Mutating a nanobody against a bacterial DUF4258 protein

Target, a bacterial DUF4258 domain-containing protein (possibly a single domain of it): MAILKLKSNSTIKFSSHAIQRMFERGFKKESVVKAVRNGEIIKEYPNDKPYPSYLLLAMANNEILHIVIAYNKIENEVYIVTVYSPDKKIWSDDFRQRRK

Starting nanobody: QVQLVESGGSLVQPGGSLRLSCAASGRDLSDYDVGWFRQAPGKEREFVAAIDSLQGKPNYADSAKGRFTLSRDNTKNTVYLQMNSLKPDDTAVYYCAAGRHLFISTSPKNWAYWGQGTQVTVSS

Predicted starting complex, target first:
């Protein structure tokens, strides 16, 4: 459901925090939008407020990224909450699961 | 719903150490930011430390920096607060909290789930 809507017609918006983190890491908005639309949902947080959130595994600039989004289903709006490069010390080799 | 149970609170002499545990059931704690707050008699509940769910980045109150260390054991669904060099001013009920946040919050009202508390007393 969420992946299909992200790929087709969702409006994508950025929080001020996400813009700051992207600037610090040198990511352009366009690159992150493309990464979100092509990303794989690896975790879902359906009870998050004010909207359900999702952790995406994606690529931008030949780098592996984790992107946190919040989804307003009523308005079909995706809010990019934060972007970061997952740490192999914390995440599995494929970056889909947290190491135990 | 996530249910949190703190343990490890005790009476200890100044300079001593304690390890507090926050064990969860119902949900995987690795999906949540986990924080520790404390409340001394007659005072408001105050932030001690927290660890975020995604990057594992710890945040410490100034009073805890250098003395307290957070860690997470996902196989036991538990977060630990190692408290060293304890002082009488550290005497309080310590609460574990869980939530999901854009930023780690130091305000108790922004945390969704709370444990019952565990008493730490630092006294000669």
């Amino acid at each position: 459901m969420a992946i299909l809507k992200l790929k087709s017609n969702s409006t994508i918006k950025f929080s001020s925090h996400a813009i700051q983190r992207m600037f610090e890491r040198g990511f352009k908005k366009e690159s992150v939008v493309k990464a979100v639309r092509n990303g794989e949902i690896i975790k879902e947080y359906p009870n998050d407020k004010p909207y359900p959130s999702y952790l995406l595994l994606a690529m931008a600039n030949n780098e592996i990224l984790h992107i946190v989004i919040a989804y307003n289903k009523i308005e079909n709006e995706v809010y990019i909450v934060t972007v970061y490069s997952p740490d192999k010390k914390i995440w599995s080799d494929d970056f889909r699961q947290r190491r135990k | 719903q996530v249910q949190l149970v703190e343990s490890g609170g005790s009476l200890v002499q100044p300079g001593g150490s304690l390890r507090l545990s926050c064990a969860a059931s119902g949900r995987d704690l690795s999906d949540y930011d986990v924080g520790w707050f404390r409340q001394a008699p007659g005072k408001e509940r105050e932030f001690v430390a927290a660890i975020d769910s995604l990057q594992g980045k710890p945040n410490y109150a100034d009073s805890a920096k250098g003395r307290f260390t957070l860690s997470r054991d996902n196989t036991k669904n538990t977060v630990y607060l190692q408290m060293n060099s304890l002082k009488p001013d550290d005497t309080a009920v310590y609460y574990c909290a869980a939530g999901r946040h854009l930023f780690i919050s130091t305000s108790p009202k922004n945390w969704a789930y709370w444990g019952q508390g565990t008493q730490v007393t630092v006294s000669s």

The site in question spans strand residues of the target (Lys43, Tyr45, Ser53, Val68, Val81, Thr82, Tyr84), His17 on a helix, and loop residues 47–48, 85–87, 90–91 and 98–100. Numbering runs sequentially along each chain and follows no antibody scheme. All structures and binding effects here are computed, and only experiments could confirm them.

Each design adds nanobody mutations to the parent, the best sequence up to that point. The first parent is the starting nanobody, which the model cannot place on the target with confidence.

1. With p.Arg100His/p.Leu102Pro in CDR3, predicted binding is weaker. The loop gives up a positive charge and takes on a proline, which restricts the backbone. Neither parent nor variant has a reliable pose, so contacts cannot explain the difference. Both mutations are dropped.

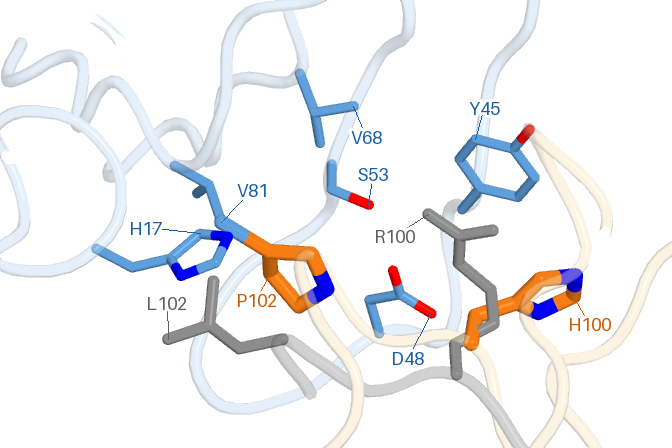
Close-up of p.Arg100His/p.Leu102Pro, with old side chains in gray, new ones in orange, and target residues including Tyr45, Asp48 and Val81 in blue. Only one of the repeated predictions is pictured each time, with dashes for its possible hydrogen bonds; the discussion ignores those that don't recur across predictions.

2. The CDR3 mutation p.Trp111Tyr is superior by the score and becomes the parent. The nanobody now has a credible pose, yet Tyr111 makes no consistent contact with the target. The smaller ring may act indirectly, perhaps through the shape of the loop, but the contacts do not say.

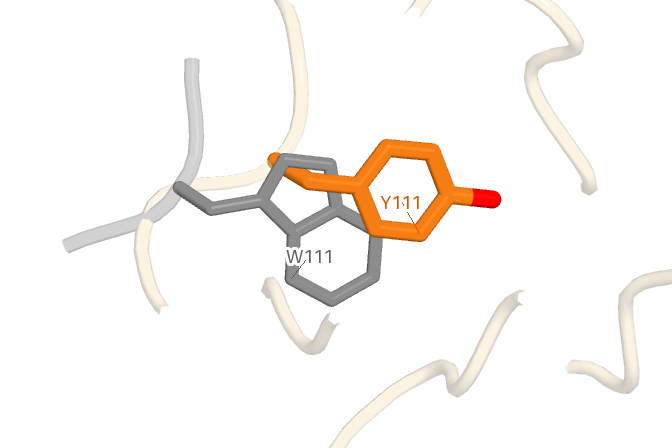
Close-up of p.Trp111Tyr, with no target residue near enough to draw.

3. For p.Ser30Arg/p.Gln55Tyr, predicted binding is much weaker. In the parent, CDR1 Ser30 forms a backbone hydrogen bond with target Arg98, and CDR2 Gln55 rests against target Tyr84. The variant has no dependable pose. A new positive charge near Arg98 or a bulky ring beside Tyr84 could be responsible, and the pair is discarded.

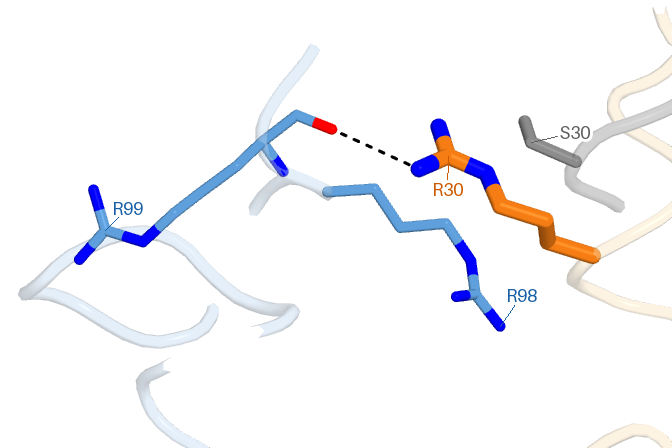
Close-up of p.Ser30Arg with target Arg98 and Arg99.

4. The p.Ser30Asn/p.Ser53Asp design is expected to be a weaker binder. Both of these nanobody serines make backbone hydrogen bonds with target Arg98 in the parent, and with the two replaced the pose becomes uncertain. An acid near an arginine sounds attractive, but evidently proximity is not enough. The parent stays.

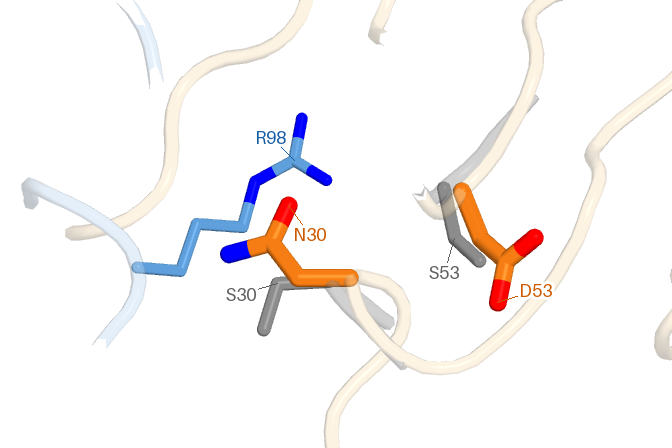
Close-up of p.Ser30Asn/p.Ser53Asp with target Arg98.

5. With p.Gly56Asp/p.Pro58Thr in CDR2, predicted binding is much stronger. Gly56 only grazed target Ile90, whereas Asp56 packs against it and forms a salt bridge with target Arg98. That arginine loses its bonds to nanobody Ser30 and Asp31 and now lies near framework Arg72, a like charge. Position 58 has no lasting contact before or after. The new bridge is the likeliest source of the gain, though Thr58 could help by freeing the backbone. Both mutations carry forward.

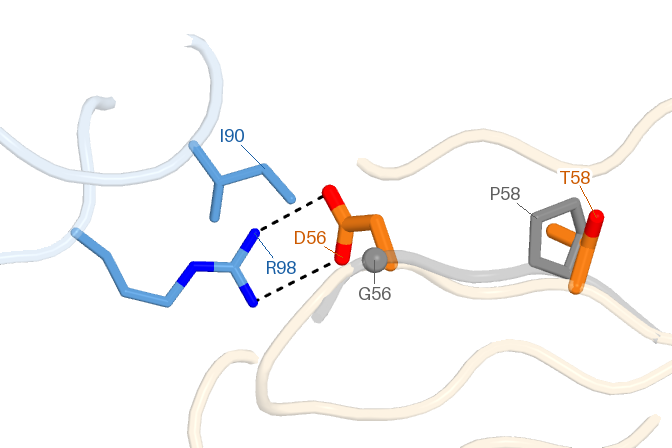
Close-up of p.Gly56Asp/p.Pro58Thr with target Ile90 and Arg98.

6. The pair p.Asp56Val/p.Arg100Leu is far inferior by the score. Asp56 was bridging to target Arg98, while nanobody Arg100 packed on target Tyr45 and Asp48, formed a salt bridge with Asp48 and hydrogen-bonded to target Ser53. Hydrocarbon side chains can make none of these polar bonds, which plausibly explains why the model can no longer place the nanobody. Neither mutation is kept.

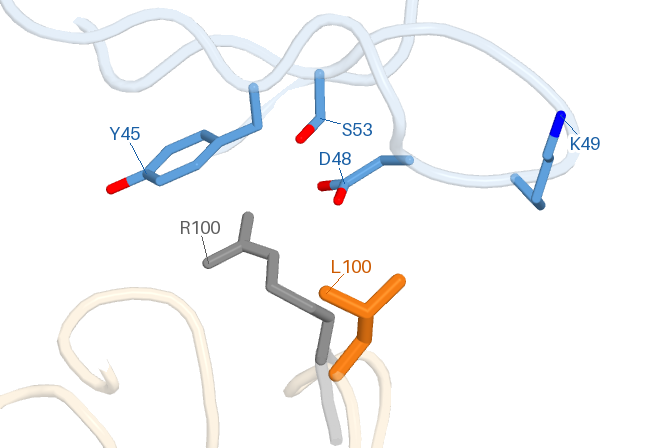
Close-up of p.Arg100Leu, laid onto the parent's pose, with target Tyr45, Asp48, Lys49 and Ser53.

7. Predicted binding is weaker for p.Arg27Tyr/p.Arg100His. In CDR1, Arg27 merely brushed target Asn47, and Tyr27 has no steady partner. His100 still packs on target Tyr45 and Asp48, but the salt bridge becomes an ordinary hydrogen bond and the link to target Ser53 disappears. Nanobody His101 trades target Val81 for Tyr45 and Val68, and Leu54 picks up target Trp91. The extra packing apparently does not make up for the lost charge, and the parent stands.

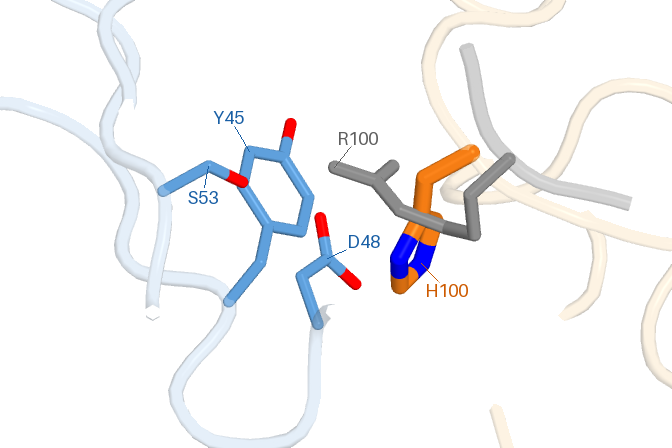
Close-up of p.Arg100His with target Tyr45, Asp48 and Ser53.

8. The p.Ser53Ala/p.Arg100Tyr design is expected to be a much weaker binder. Ala53 keeps the backbone hydrogen bond with target Arg98. Tyr100 lies against target Tyr45, Asn47 and Asp48 but makes neither of the arginine's polar bonds, and His101 shifts as in design 7. The missing salt bridge is the visible suspect, although losing the serine hydroxyl may also matter. Both are dropped.

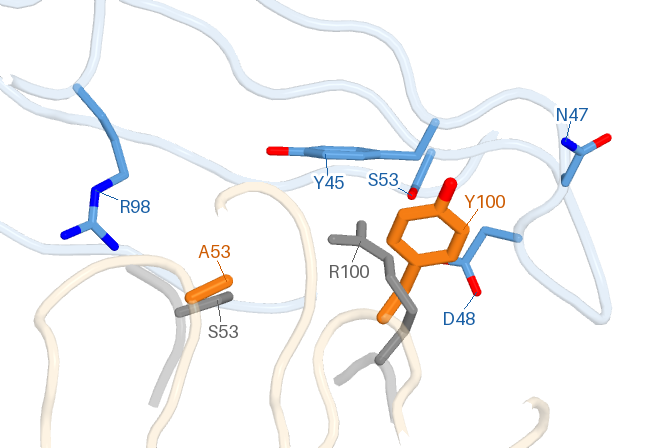
Close-up of p.Ser53Ala/p.Arg100Tyr with target Tyr45, Asn47, Asp48, Ser53 and Arg98.

9. With p.Ser30Trp/p.Asp56Ile, predicted binding is much weaker. Ser30 has only a glancing contact with target Arg98 in this parent, while Asp56 holds the salt bridge to it. The variant puts a large ring and a branched hydrocarbon near that charge and has no trustworthy pose. Lost charge pairing, crowding or both could be at work. The parent is retained.

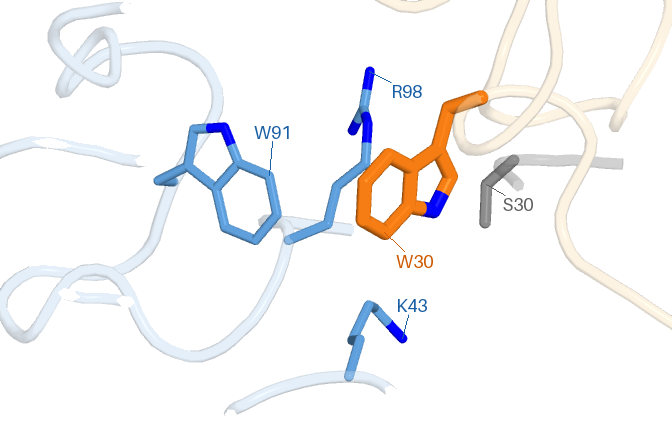
Close-up of p.Ser30Trp with target Lys43, Trp91 and Arg98.

10. Next, p.Arg100Ser/p.His101Arg is inferior by the score. The positive charge moves one place along CDR3: Arg101 forms the salt bridge with target Asp48 and packs on Tyr45, while Ser100 touches and hydrogen-bonds to Asp48. However, His101's hydrogen bond to target Ser53 and its packing on Val81 are gone. A bridge to Asp48 therefore seems insufficient without the surrounding fit, and the pair is set aside.

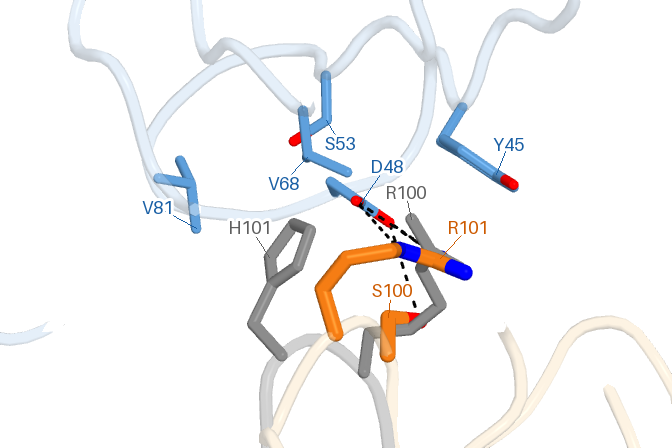
Close-up of p.Arg100Ser/p.His101Arg with target Tyr45, Asp48, Ser53, Val68 and Val81.

11. The p.His101Trp/p.Ile104Leu design is expected to be a stronger binder. Trp101 keeps the histidine's hydrogen bonds to target Asp48 and Ser53, and extends its packing from Val81 alone to Tyr45, Ser53, Val68 and Val81. An indole suits such a mixed patch, offering an NH group along with a broad nonpolar face. Nanobody Gln55 also gains a hydrogen bond to target Trp91. Residue 104 stays out of steady contact, so Trp101 probably supplies the gain, though it is not tested alone. This becomes the parent.

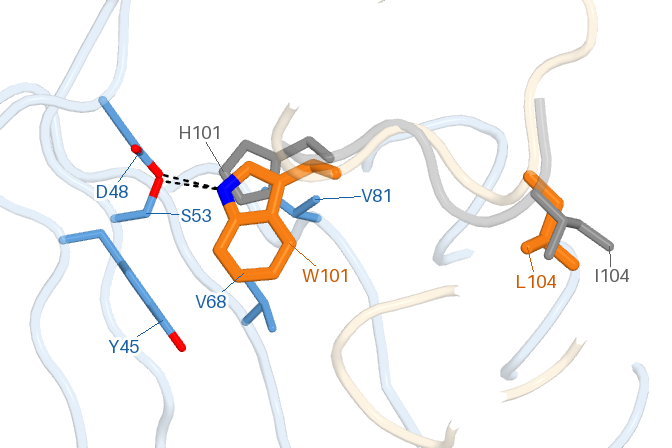
Close-up of p.His101Trp/p.Ile104Leu with target Tyr45, Asp48, Ser53, Val68 and Val81.

12. For p.Leu54Thr/p.Asp56Leu, predicted binding is weaker. Thr54 preserves the leucine's packing on target Tyr84 and its backbone hydrogen bond with Trp91. Leu56 still touches target Ile90 but cannot pair with Arg98, which returns to nanobody Ser30 and Asp31. Between the two mutations, Gln55 loses its hydrogen bonds to target Trp91 and the backbone of Ser85 and Asp87. The restored CDR1 contacts seem a poor substitute, and the design is dropped.

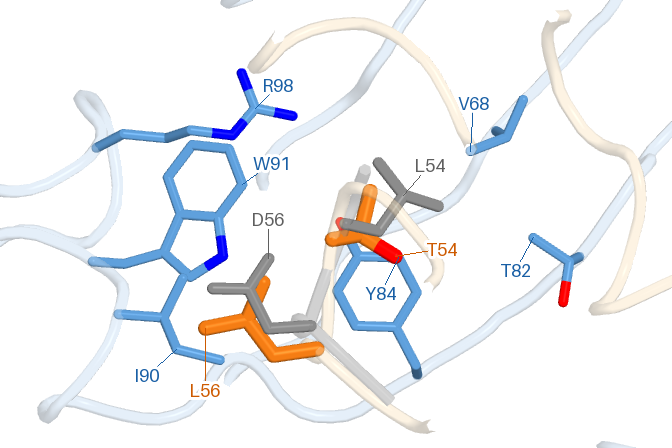
Close-up of p.Leu54Thr/p.Asp56Leu with target residues including Tyr84, Ile90, Trp91 and Arg98.

13. The conservative pair p.Asp52Asn/p.Asp56Glu is inferior by the score. Asn52 loses the aspartate's faint contact with target Arg98, while Glu56 keeps both the salt bridge and the Ile90 packing. Nanobody Ser30 gains packing on Arg98, and Leu54 on target Leu55 and Trp91, but Gln55 loses the same three hydrogen bonds. The longer acid or the neutral residue 52 may nudge CDR2 out of position. The parent stays.

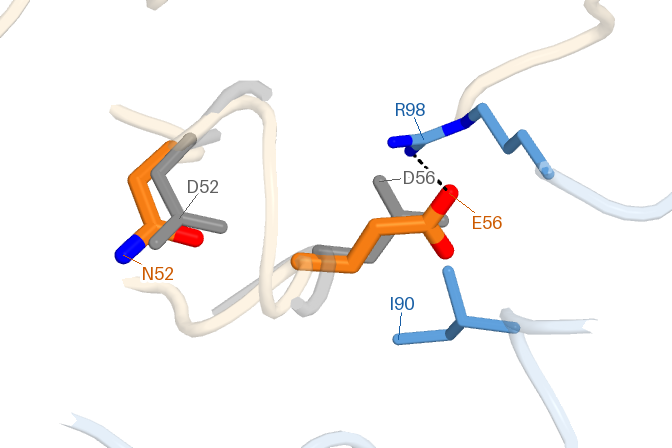
Close-up of p.Asp52Asn/p.Asp56Glu with target Ile90 and Arg98.

14. With p.Arg100Ser/p.Phe103Trp, the nanobody is expected to be a weaker binder. Trp103 packs on target His17, Val81 and Thr82 just as the phenylalanine did, so its size buys no new partner. Ser100 offers only a hydrogen bond to target Asp48, in place of a salt bridge and packing on Tyr45 and Asp48. That loss is the more likely cause, and neither mutation is kept.

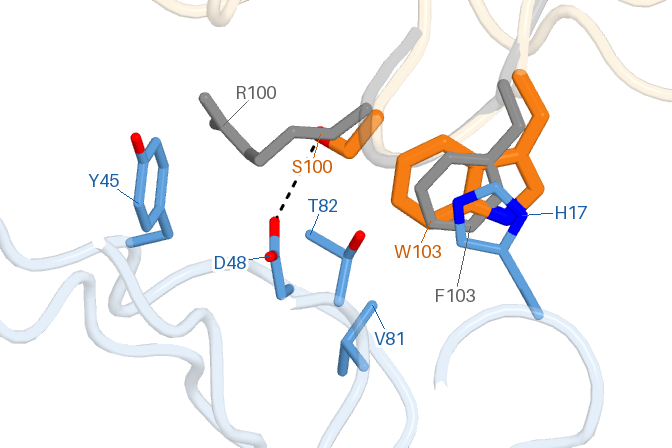
Close-up of p.Arg100Ser/p.Phe103Trp with target His17, Tyr45, Asp48, Val81 and Thr82.

15. The single mutation p.Ser30Val leaves predicted binding essentially unchanged. Val30 packs on target Arg98, which the serine scarcely reached, while framework Thr75 loses its contact with target Lys100. Position 30 appears to tolerate a small nonpolar residue without benefiting from it, so the parent keeps its serine.

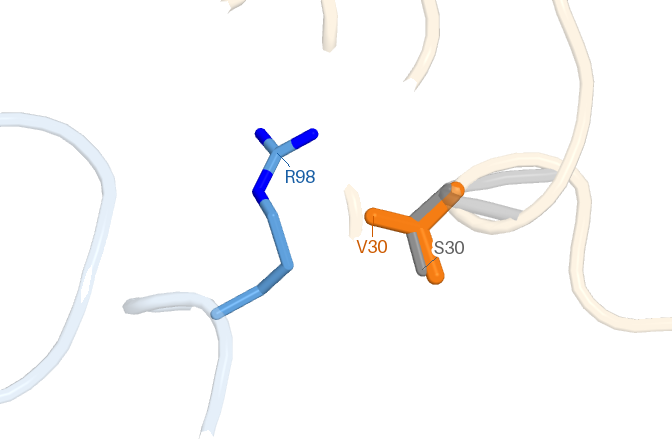
Close-up of p.Ser30Val with target Arg98.

16. Predicted binding is much weaker with p.Asp52Trp/p.Ser53Gln. Trp52 leaves target Arg98 to pack on Thr82 and Tyr84, and Gln53 retains the backbone hydrogen bond with Arg98, which Ser30 now also bonds. Nanobody Leu54 moves from target Tyr84 to Trp91, and Gln55 loses its hydrogen bonds to Asp87 and Trp91. The added bulk seems to displace CDR2 from contacts it already had. Both mutations are discarded.

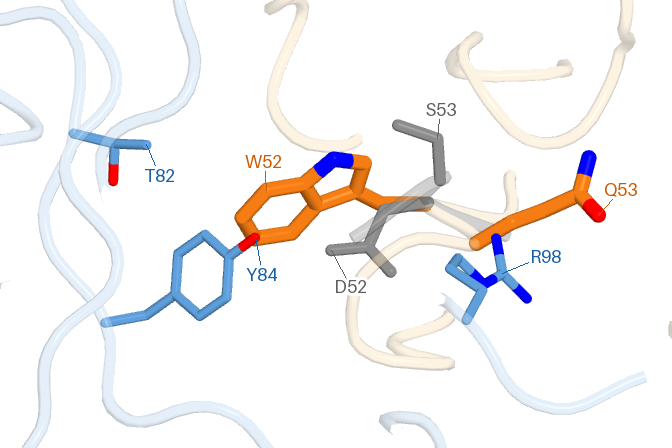
Close-up of p.Asp52Trp/p.Ser53Gln with target Thr82, Tyr84 and Arg98.

17. The p.Asp31Leu/p.Ser53Asp design is far inferior by the score. In CDR1, Asp31 formed a salt bridge with target Lys43, whereas Leu31 packs on Tyr45 instead. Asp53 keeps the backbone hydrogen bond with target Arg98 without adding a salt bridge. The pose shifts, and Thr75 comes away from target Lys100. Losing the Lys43 pairing is a plausible cause, but Asp53 may share the blame. The parent is unchanged.

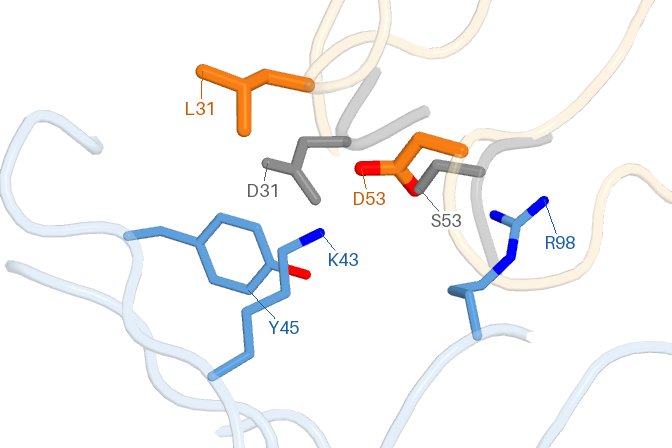
Close-up of p.Asp31Leu/p.Ser53Asp with target Lys43, Tyr45 and Arg98.

18. For p.Asp52Gln/p.Phe103Tyr, predicted binding is weaker. Gln52 skims target Arg21 instead of Arg98. Tyr103 keeps the packing on target His17 and Val81 and adds a hydrogen bond to the Val81 backbone, but loses Thr82. Nanobody Ser30 and Leu54 gain the same packing as in design 13, and Gln55 again loses three hydrogen bonds. Both designs replace Asp52, suggesting that it helps position CDR2. The pair is dropped.

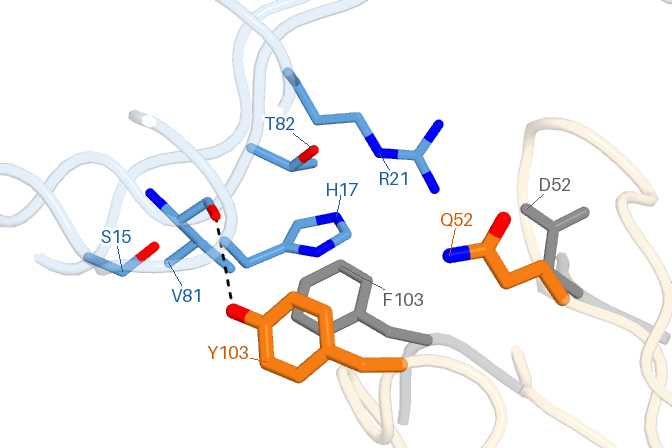
Close-up of p.Asp52Gln/p.Phe103Tyr with target Ser15, His17, Arg21, Val81 and Thr82.

The best overall is design 11, carrying p.Gly56Asp/p.Pro58Thr/p.His101Trp/p.Ile104Leu/p.Trp111Tyr. Its interface is modelled with confidence, and it is expected to be a much stronger binder than the starting nanobody.

Final sequence: QVQLVESGGSLVQPGGSLRLSCAASGRDLSDYDVGWFRQAPGKEREFVAAIDSLQDKTNYADSAKGRFTLSRDNTKNTVYLQMNSLKPDDTAVYYCAAGRWLFLSTSPKNYAYWGQGTQVTVSS

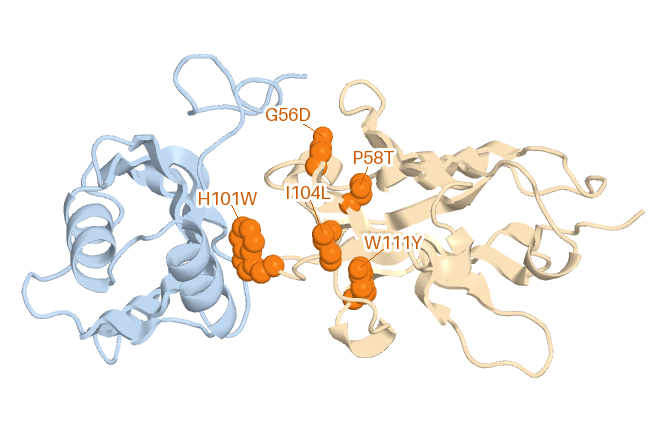
The whole final complex, with the target in pale blue, the nanobody in pale orange, and side chains that differ from the start as orange spheres.

For this target, the predictions favor three charge pairs: nanobody Asp56 with target Arg98, Arg100 with target Asp48, and Asp31 with target Lys43. Every design that replaces one of these nanobody residues scores worse, although each also carries a second mutation.

In CDR3, they favor a large aromatic hydrogen-bond donor at 101, where tryptophan covers target Tyr45, Ser53, Val68 and Val81. Phenylalanine serves at 103 against target His17, Val81 and Thr82, with no sign that a larger ring helps. Away from the contacts, tyrosine is preferred to tryptophan at 111.

In CDR2, they favor keeping Asp52 and Ser53, with Leu54 on target Tyr84. Gln55 should remain free to pack on target Tyr84 and Pro86 and to hydrogen-bond with Trp91 and the Ser85 and Asp87 backbone. The changes to avoid, as modelled, are extra bulk at 52 and 53, anything that unseats Gln55, and trading a salt bridge for nonpolar packing.